The target was a bacterial gluconate 2-dehydrogenase subunit 3 family protein.

Target sequence: MLEAQAPADRAELANETTPTVAALFQKSTDRLDPFTRDCFAYLGPFAPKPATFDLEAMKAVWQVEDAKPTVKVLVDRGLLEYVPSMDRYQMHALLVMHANSLLTD

Starting nanobody, numbered sequentially along the chain: QVQLQESGGGLVQAGGSLRLSCAASGSGFVIENMDWDRQAPGKQRELVATIAINRRTKYADSVKGRFTISRDNAKNTVYLQMNSLKPEDTAVYYCNAKWVTPDGSTGSYWGQGTQVTVSS

Here is the predicted structure of the unmutated complex.
Amino acid sequence: MLEAQAPADRAELANETTPTVAALFQKSTDRLDPFTRDCFAYLGPFAPKPATFDLEAMKAVWQVEDAKPTVKVLVDRGLLEYVPSMDRYQMHALLVMHANSLLTD
Amino acid sequence: QVQLQESGGGLVQAGGSLRLSCAASGSGFVIENMDWDRQAPGKQRELVATIAINRRTKYADSVKGRFTISRDNAKNTVYLQMNSLKPEDTAVYYCNAKWVTPDGSTGSYWGQGTQVTVSS
């Protein structure tokens, strides 16, 4: 059973590790262009408690003329959730933690 | 509401250095820009340096090459490293934070100021 770390075993070992939710978030944000990744990170401070924010807030934070293209990328990747009844957006708690972790020097 | 606390001012000899800090506290907002302004006795307040959330900076010509602004976005703290200080840098230094709410409203807060005195 303990077959050492041969190359064939590495392929199986790589498939054995199921990504955690945090690892999936990291992979998803790593695939964003740098601007969009920063835009996601900047939203972290909005929601230390379950809260929503709107397009005008994201426009102001990102200093862009139109936030919708970036919002669409984030929503399509599951990094941001649209709330149709309010026409606002929110982030799950684990995503807030991930966004705040990306706010580094 | 955003609260600002400056620190690091004091008395220093010309040619010396000081590092100012300004920590913003509060929750539920984003700090978009953070600035350092200064006001010498009998003079108008002037912008010294500004830093945006993306860390882009701008400096007054009188301090370029001597002062460096930086920020820690995780701590909502801005720093001003002041090197090669001159007597004309003597002033009260004020921190300003520009913030954004979840509804897109913006506002601005100033700290109480910290005195910097450069002796010849």

Every structure and binding effect described here was predicted by computation, and none was measured.

The first variant, V100L, lengthened a CDR3 side chain that rested against the target's helical residues A60 and V61. Predicted affinity decreased sharply, and the starting design remained the lead. The nanobody could no longer be placed reliably, which suggests that the site had room for valine but not for the longer leucine.

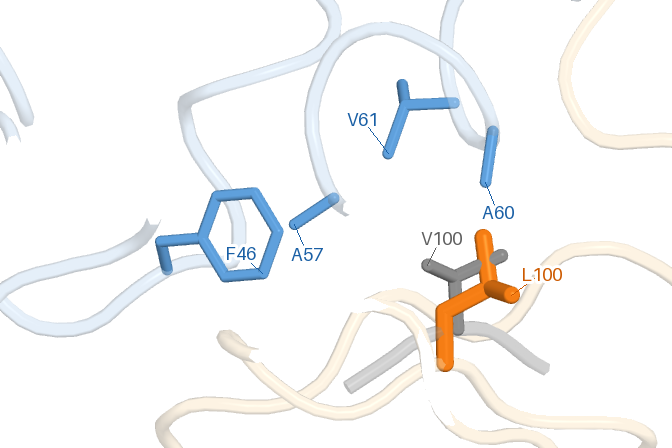
V100L near target F46, A57, A60 and V61, with the old side chain in gray, the new one in orange and target residues in blue. Throughout, dashed lines are the polar contacts of just the one model drawn; the discussion ignores those that don't recur across predictions.

In CDR1, F29V replaced a phenylalanine that only grazed target P45 and F46. Computed binding went up, and this variant became the current lead. Valine made equally marginal contact, so the gain had no direct explanation at the interface, although a smaller residue may have let the loop settle more favorably.

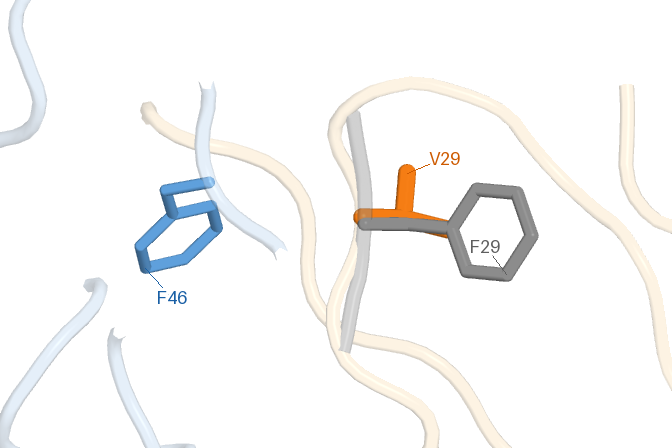
F29V beside target F46.

T101D introduced a negative charge in CDR3, where threonine lay at the fringe of target F46 and A57. The modelled interaction was essentially unchanged, and the substitution was set aside. Aspartate remained just as peripheral, apparently with little to gain or lose.

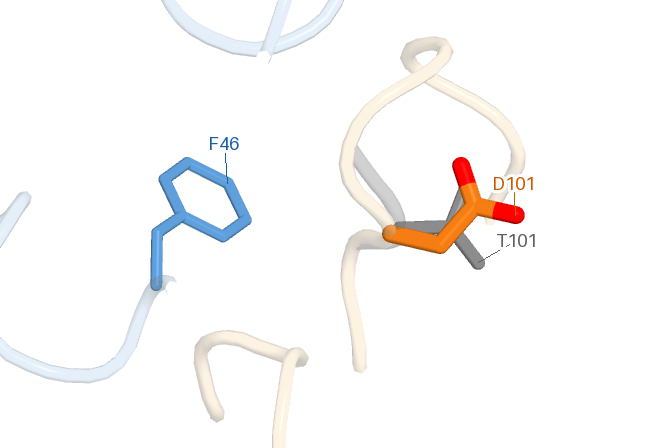
T101D beside target F46.

I53V + N54T + P102D + G104P altered CDR2 and CDR3 together. Binder I53 leaned on target Y42, which binder N54 only skimmed, while G104 brushed target D54, E56, A57 and A60. Binder P102 nestled against target F46 and F53, and its backbone hydrogen-bonded to target D54 and R88. The predicted effect was strongly negative, and the lead stood. No dependable complex emerged. A charge among aromatic rings or a misplaced proline could have disrupted CDR3, but neither was tested separately.

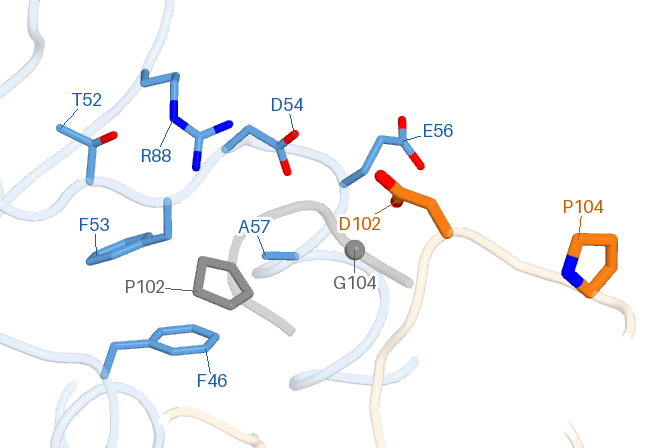
P102D and G104P laid onto the earlier design's pose, with target F46, T52, F53, D54, E56, A57 and R88.

D103N neutralized a binder aspartate that formed a salt bridge with target R88 but also lay near the like charge of target D54. Computed binding held about level, so aspartate was kept. Asparagine hydrogen-bonded to R88, while binder V100 lost a contact it had been making with target A57. Relief from repulsion may have offset the lost salt bridge.

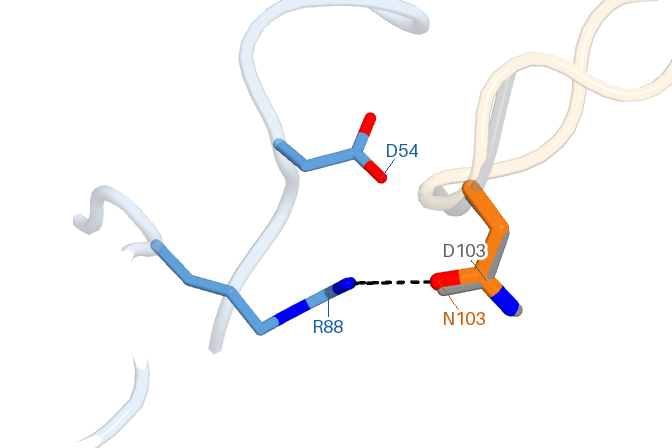
D103N with target D54 and R88.

The next variant was E32I + K58N + T101D + S105K. In the current lead, binder E32 made only glancing contact with target A60 and Q63, T101 bordered target F46 and A57, and K58 and S105 had no lasting partners. Predicted affinity increased, and all four substitutions were carried forward. I32 now sat against target V61, whereas the other three gained no contacts. This hydrophobic pairing was a plausible source of the improvement, though it was not isolated.

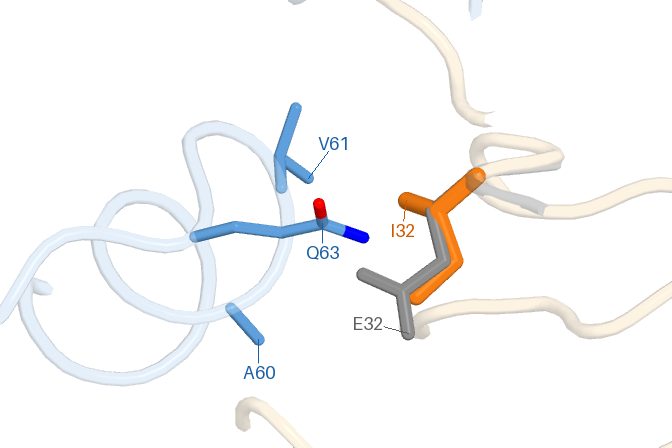
E32I with target A60, V61 and Q63.

N33Q + V100K + P102N + D103H changed the binder's hydrogen-bond partner for target Q63, the valine on target A57, A60 and V61, the proline against target F46 and F53, and the aspartate paired with R88. This variant was expected to be a much weaker binder and was dropped. Its position on the target was uncertain. Charged and polar groups probably suited the hydrophobic sites poorly, although their effects could not be separated.

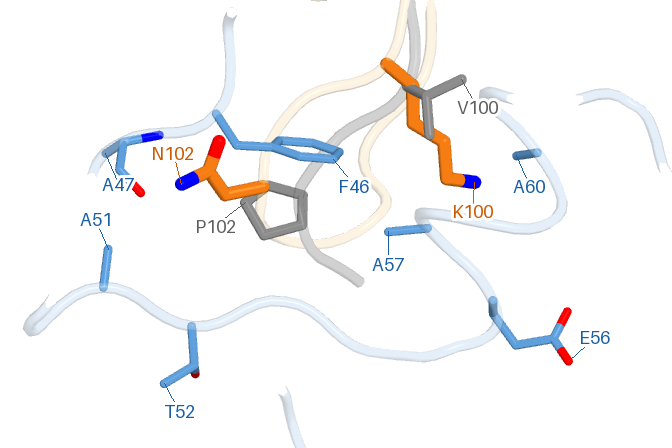
P102N and V100K with target F46, A47, A51, T52, E56, A57 and A60.

V30G + I32Y + N33F + P102R replaced V30, which lay against target P45, F46 and V61, along with the binder residues touching V61, Q63 and the F46/F53 pair. The modelled interaction got weaker, leaving the lead in place. G30 scarcely reached P45, but Y32 and F33 both met target Y42 and V61, and R102 preserved the aromatic contacts and backbone hydrogen bonds. Elsewhere, binder N54 gained hydrogen bonds to target D38 and Y42, target L103 exchanged binder N73 for I53, and V100 left target A57. The new contacts perhaps failed to repay the lost valine packing.

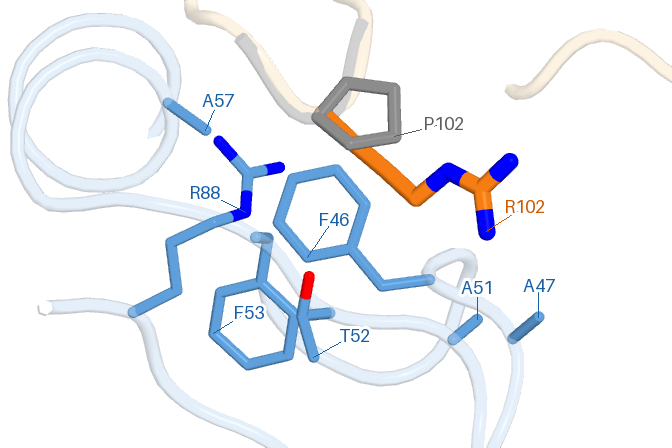
P102R with target F46, A47, A51, T52, F53, A57 and R88.

On its own, N33E put an acid in place of the asparagine hydrogen-bonded to target Q63. The predicted effect was neutral, and N33 stayed. Glutamate found no steady partner, implying that the original hydrogen bond contributed little.

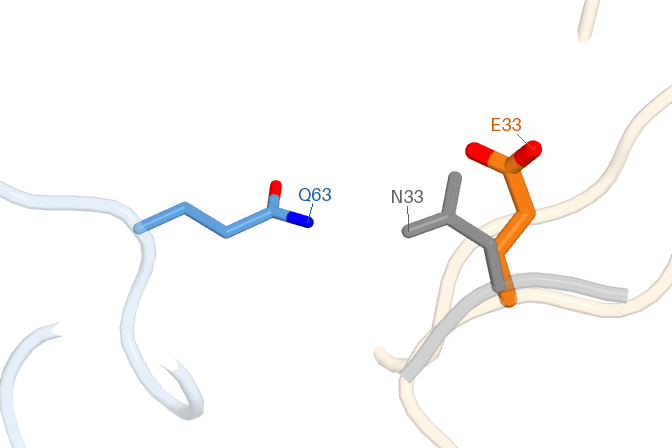
N33E beside target Q63.

W99D exchanged a CDR3 tryptophan that had no persistent contact with the target. Computed binding went up, making this the current lead. Aspartate did not engage the target either, so contacts could not account for the result. An indirect effect on loop shape or overall charge was possible.

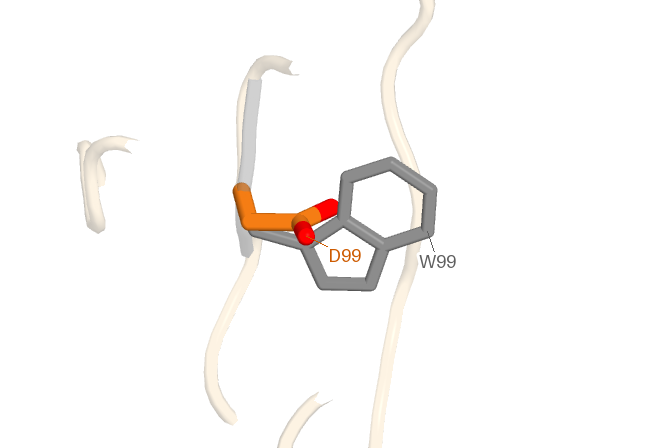
W99D, with no target residue close enough to be drawn.

In CDR2, N54D charged a binder side chain at the edge of target Y42. Predicted affinity hardly moved, and the lead was retained. Aspartate touched the tyrosine just as lightly, consistent with a peripheral site that tolerated either residue.

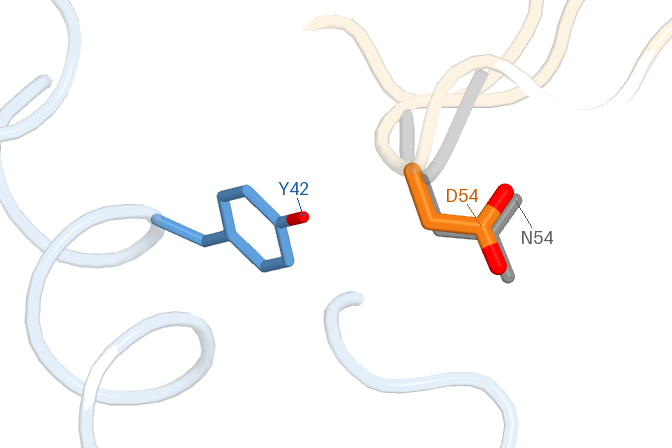
N54D beside target Y42.

V30L + V100L + P102Y + G104R enlarged four binder residues. The valines covered target P45, F46, A57, A60 and V61 between them, the proline met target F46 and F53, and the glycine skirted the surface from target D54 to A60. The modelled interaction became far weaker, and the variant was discarded. No binding orientation was well supported. Crowding was a likely cause, since V100L alone had already produced a large predicted loss.

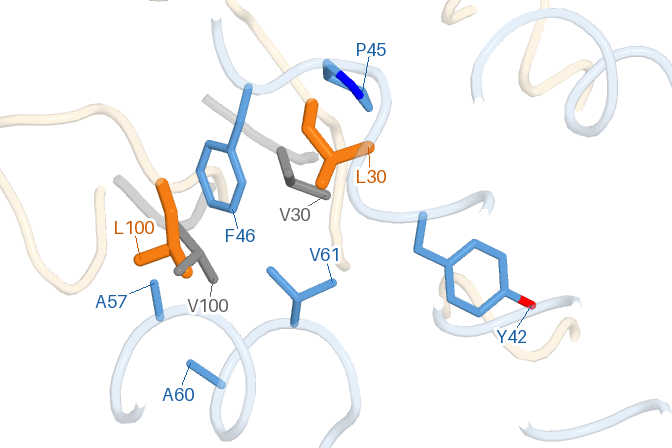
V100L and V30L laid onto the earlier design's pose, with target Y42, P45, F46, A57, A60 and V61.

D101Y placed an aromatic ring where the binder's aspartate bordered target F46 and A57. Predicted affinity decreased, so D101 was kept. Tyrosine packed no better, and binder D103 lost both its salt bridge to target R88 and its proximity to target D54. Since threonine and aspartate had been interchangeable here, the ring's bulk may have displaced the loop.

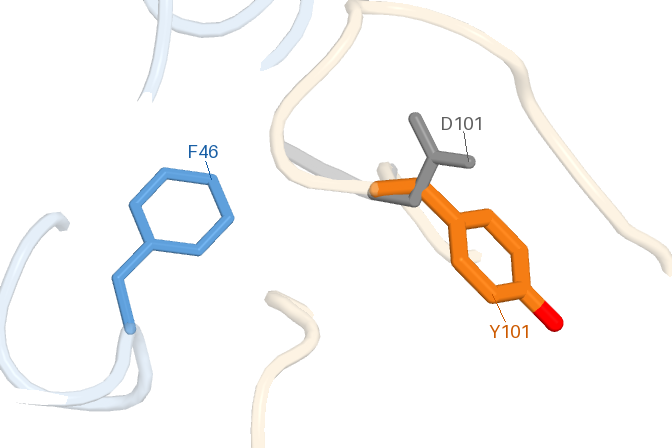
D101Y beside target F46.

I53W enlarged the CDR2 isoleucine that rested on target Y42. Computed binding went down steeply, and the lead was unchanged. Tryptophan nevertheless reached target D38, Y42 and W62, with hydrogen bonds involving target Y42 and the V61 backbone, and binder N73 also met Y42. These additions did not explain the loss, though accommodating so large a ring may have strained the fit.

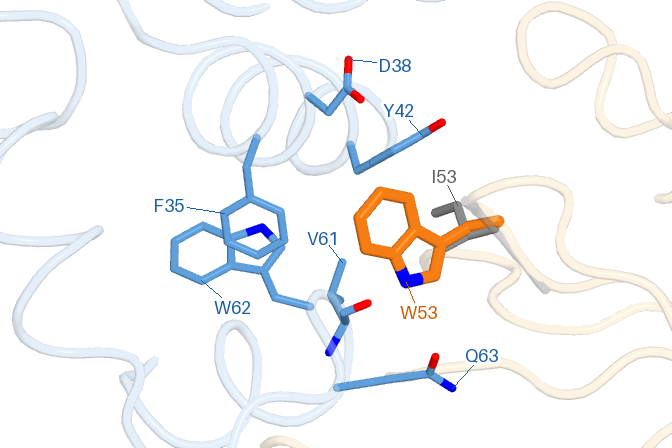
I53W with target F35, D38, Y42, V61, W62 and Q63.

G28A + D101N + P102N + G104D combined the replacement of the proline against target F46 and F53 with three peripheral substitutions. Binder G28 grazed target P45, F46 and A47, D101 lay beside F46 and A57, and G104 was near target D54 and E56. The predicted effect was heavily negative, and none was adopted. The complex could not be modelled with confidence. Lost proline packing, reduced glycine flexibility or a new acid near the target's acids could each have contributed.

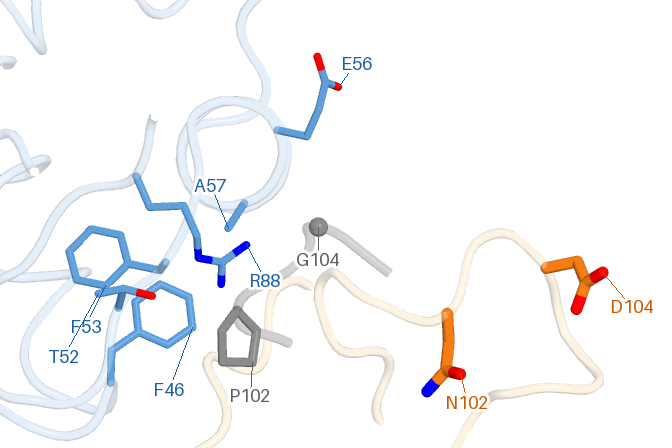
P102N and G104D laid onto the earlier design's pose, with target F46, T52, F53, E56, A57 and R88.

I32L changed only the branching of the binder side chain that met target V61. The variant was expected to be a weaker binder, and isoleucine stayed. Leucine still touched V61, so the difference presumably lay in finer shape matching or loop geometry.

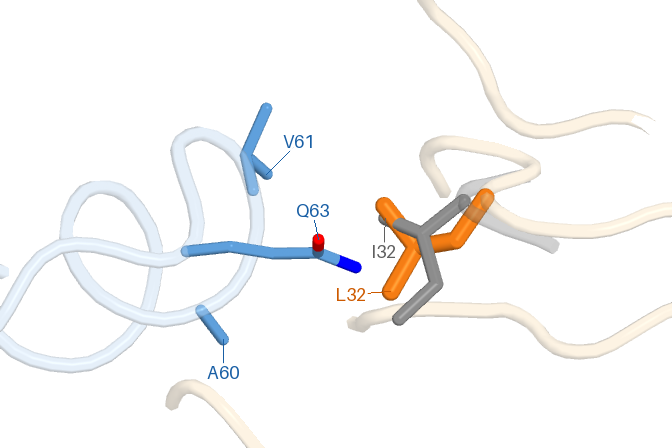
I32L with target A60, V61 and Q63.

V29F + I32F + D101T + P102G restored two starting residues on the margin of target F46, and replaced both the isoleucine on target V61 and the proline against target F46 and F53. Predicted affinity decreased greatly, and the current lead held. F32 contacted target A60, V61 and Q63, but binder V100 lost V61 and N33 lost its hydrogen bond. G102 kept the backbone hydrogen bonds without the aromatic packing. That missing packing and the reversal of F29V were both plausible contributors.

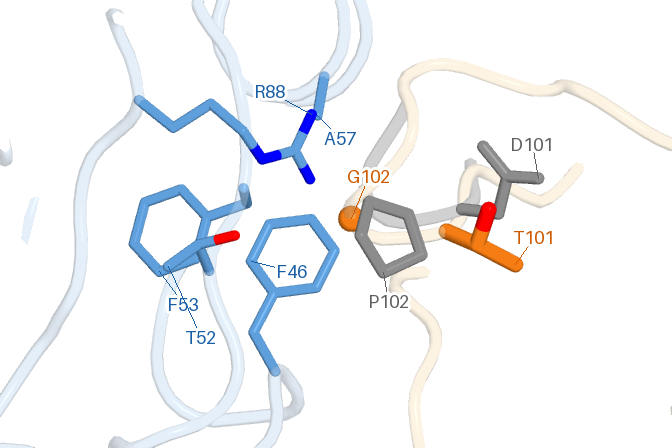
P102G and D101T with target F46, T52, F53, A57 and R88.

The best design overall therefore carried F29V + E32I + K58N + W99D + T101D + S105K. It had a confidently modelled interface and was expected to be a much stronger binder than the starting nanobody.

Final sequence: QVQLQESGGGLVQAGGSLRLSCAASGSGVVIINMDWDRQAPGKQRELVATIAINRRTNYADSVKGRFTISRDNAKNTVYLQMNSLKPEDTAVYYCNAKDVDPDGKTGSYWGQGTQVTVSS

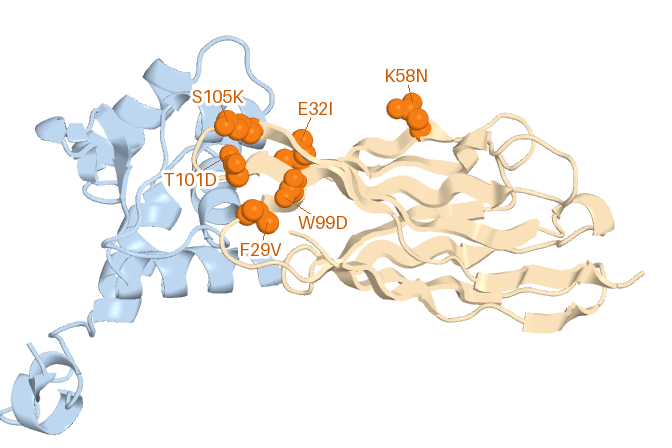
The final complex, with the target in pale blue, the binder in pale orange and side chains that differ from the start as orange spheres.

The predictions favored compact hydrophobic side chains on this target: binder V30 against P45, F46 and V61, I32 against V61, V100 against A57, A60 and V61, and I53 against Y42. Binder P102 joined packing on target F46 and F53 with backbone hydrogen bonds to target D54 and R88. Every variant replacing it had lower computed binding, although all carried other substitutions. The framework added N73 and A74 against target L103, with A74 also reaching target T104.

Polar positions were more forgiving, with aspartate or asparagine tolerated at binder positions 54 and 103, and asparagine or glutamate at 33. Away from close contact, the predictions preferred valine at 29 and aspartate at 99 to the original aromatics. They argued against leucine at binder positions 32 and 100 and large rings at 53 and 101, even where the added bulk made more contacts.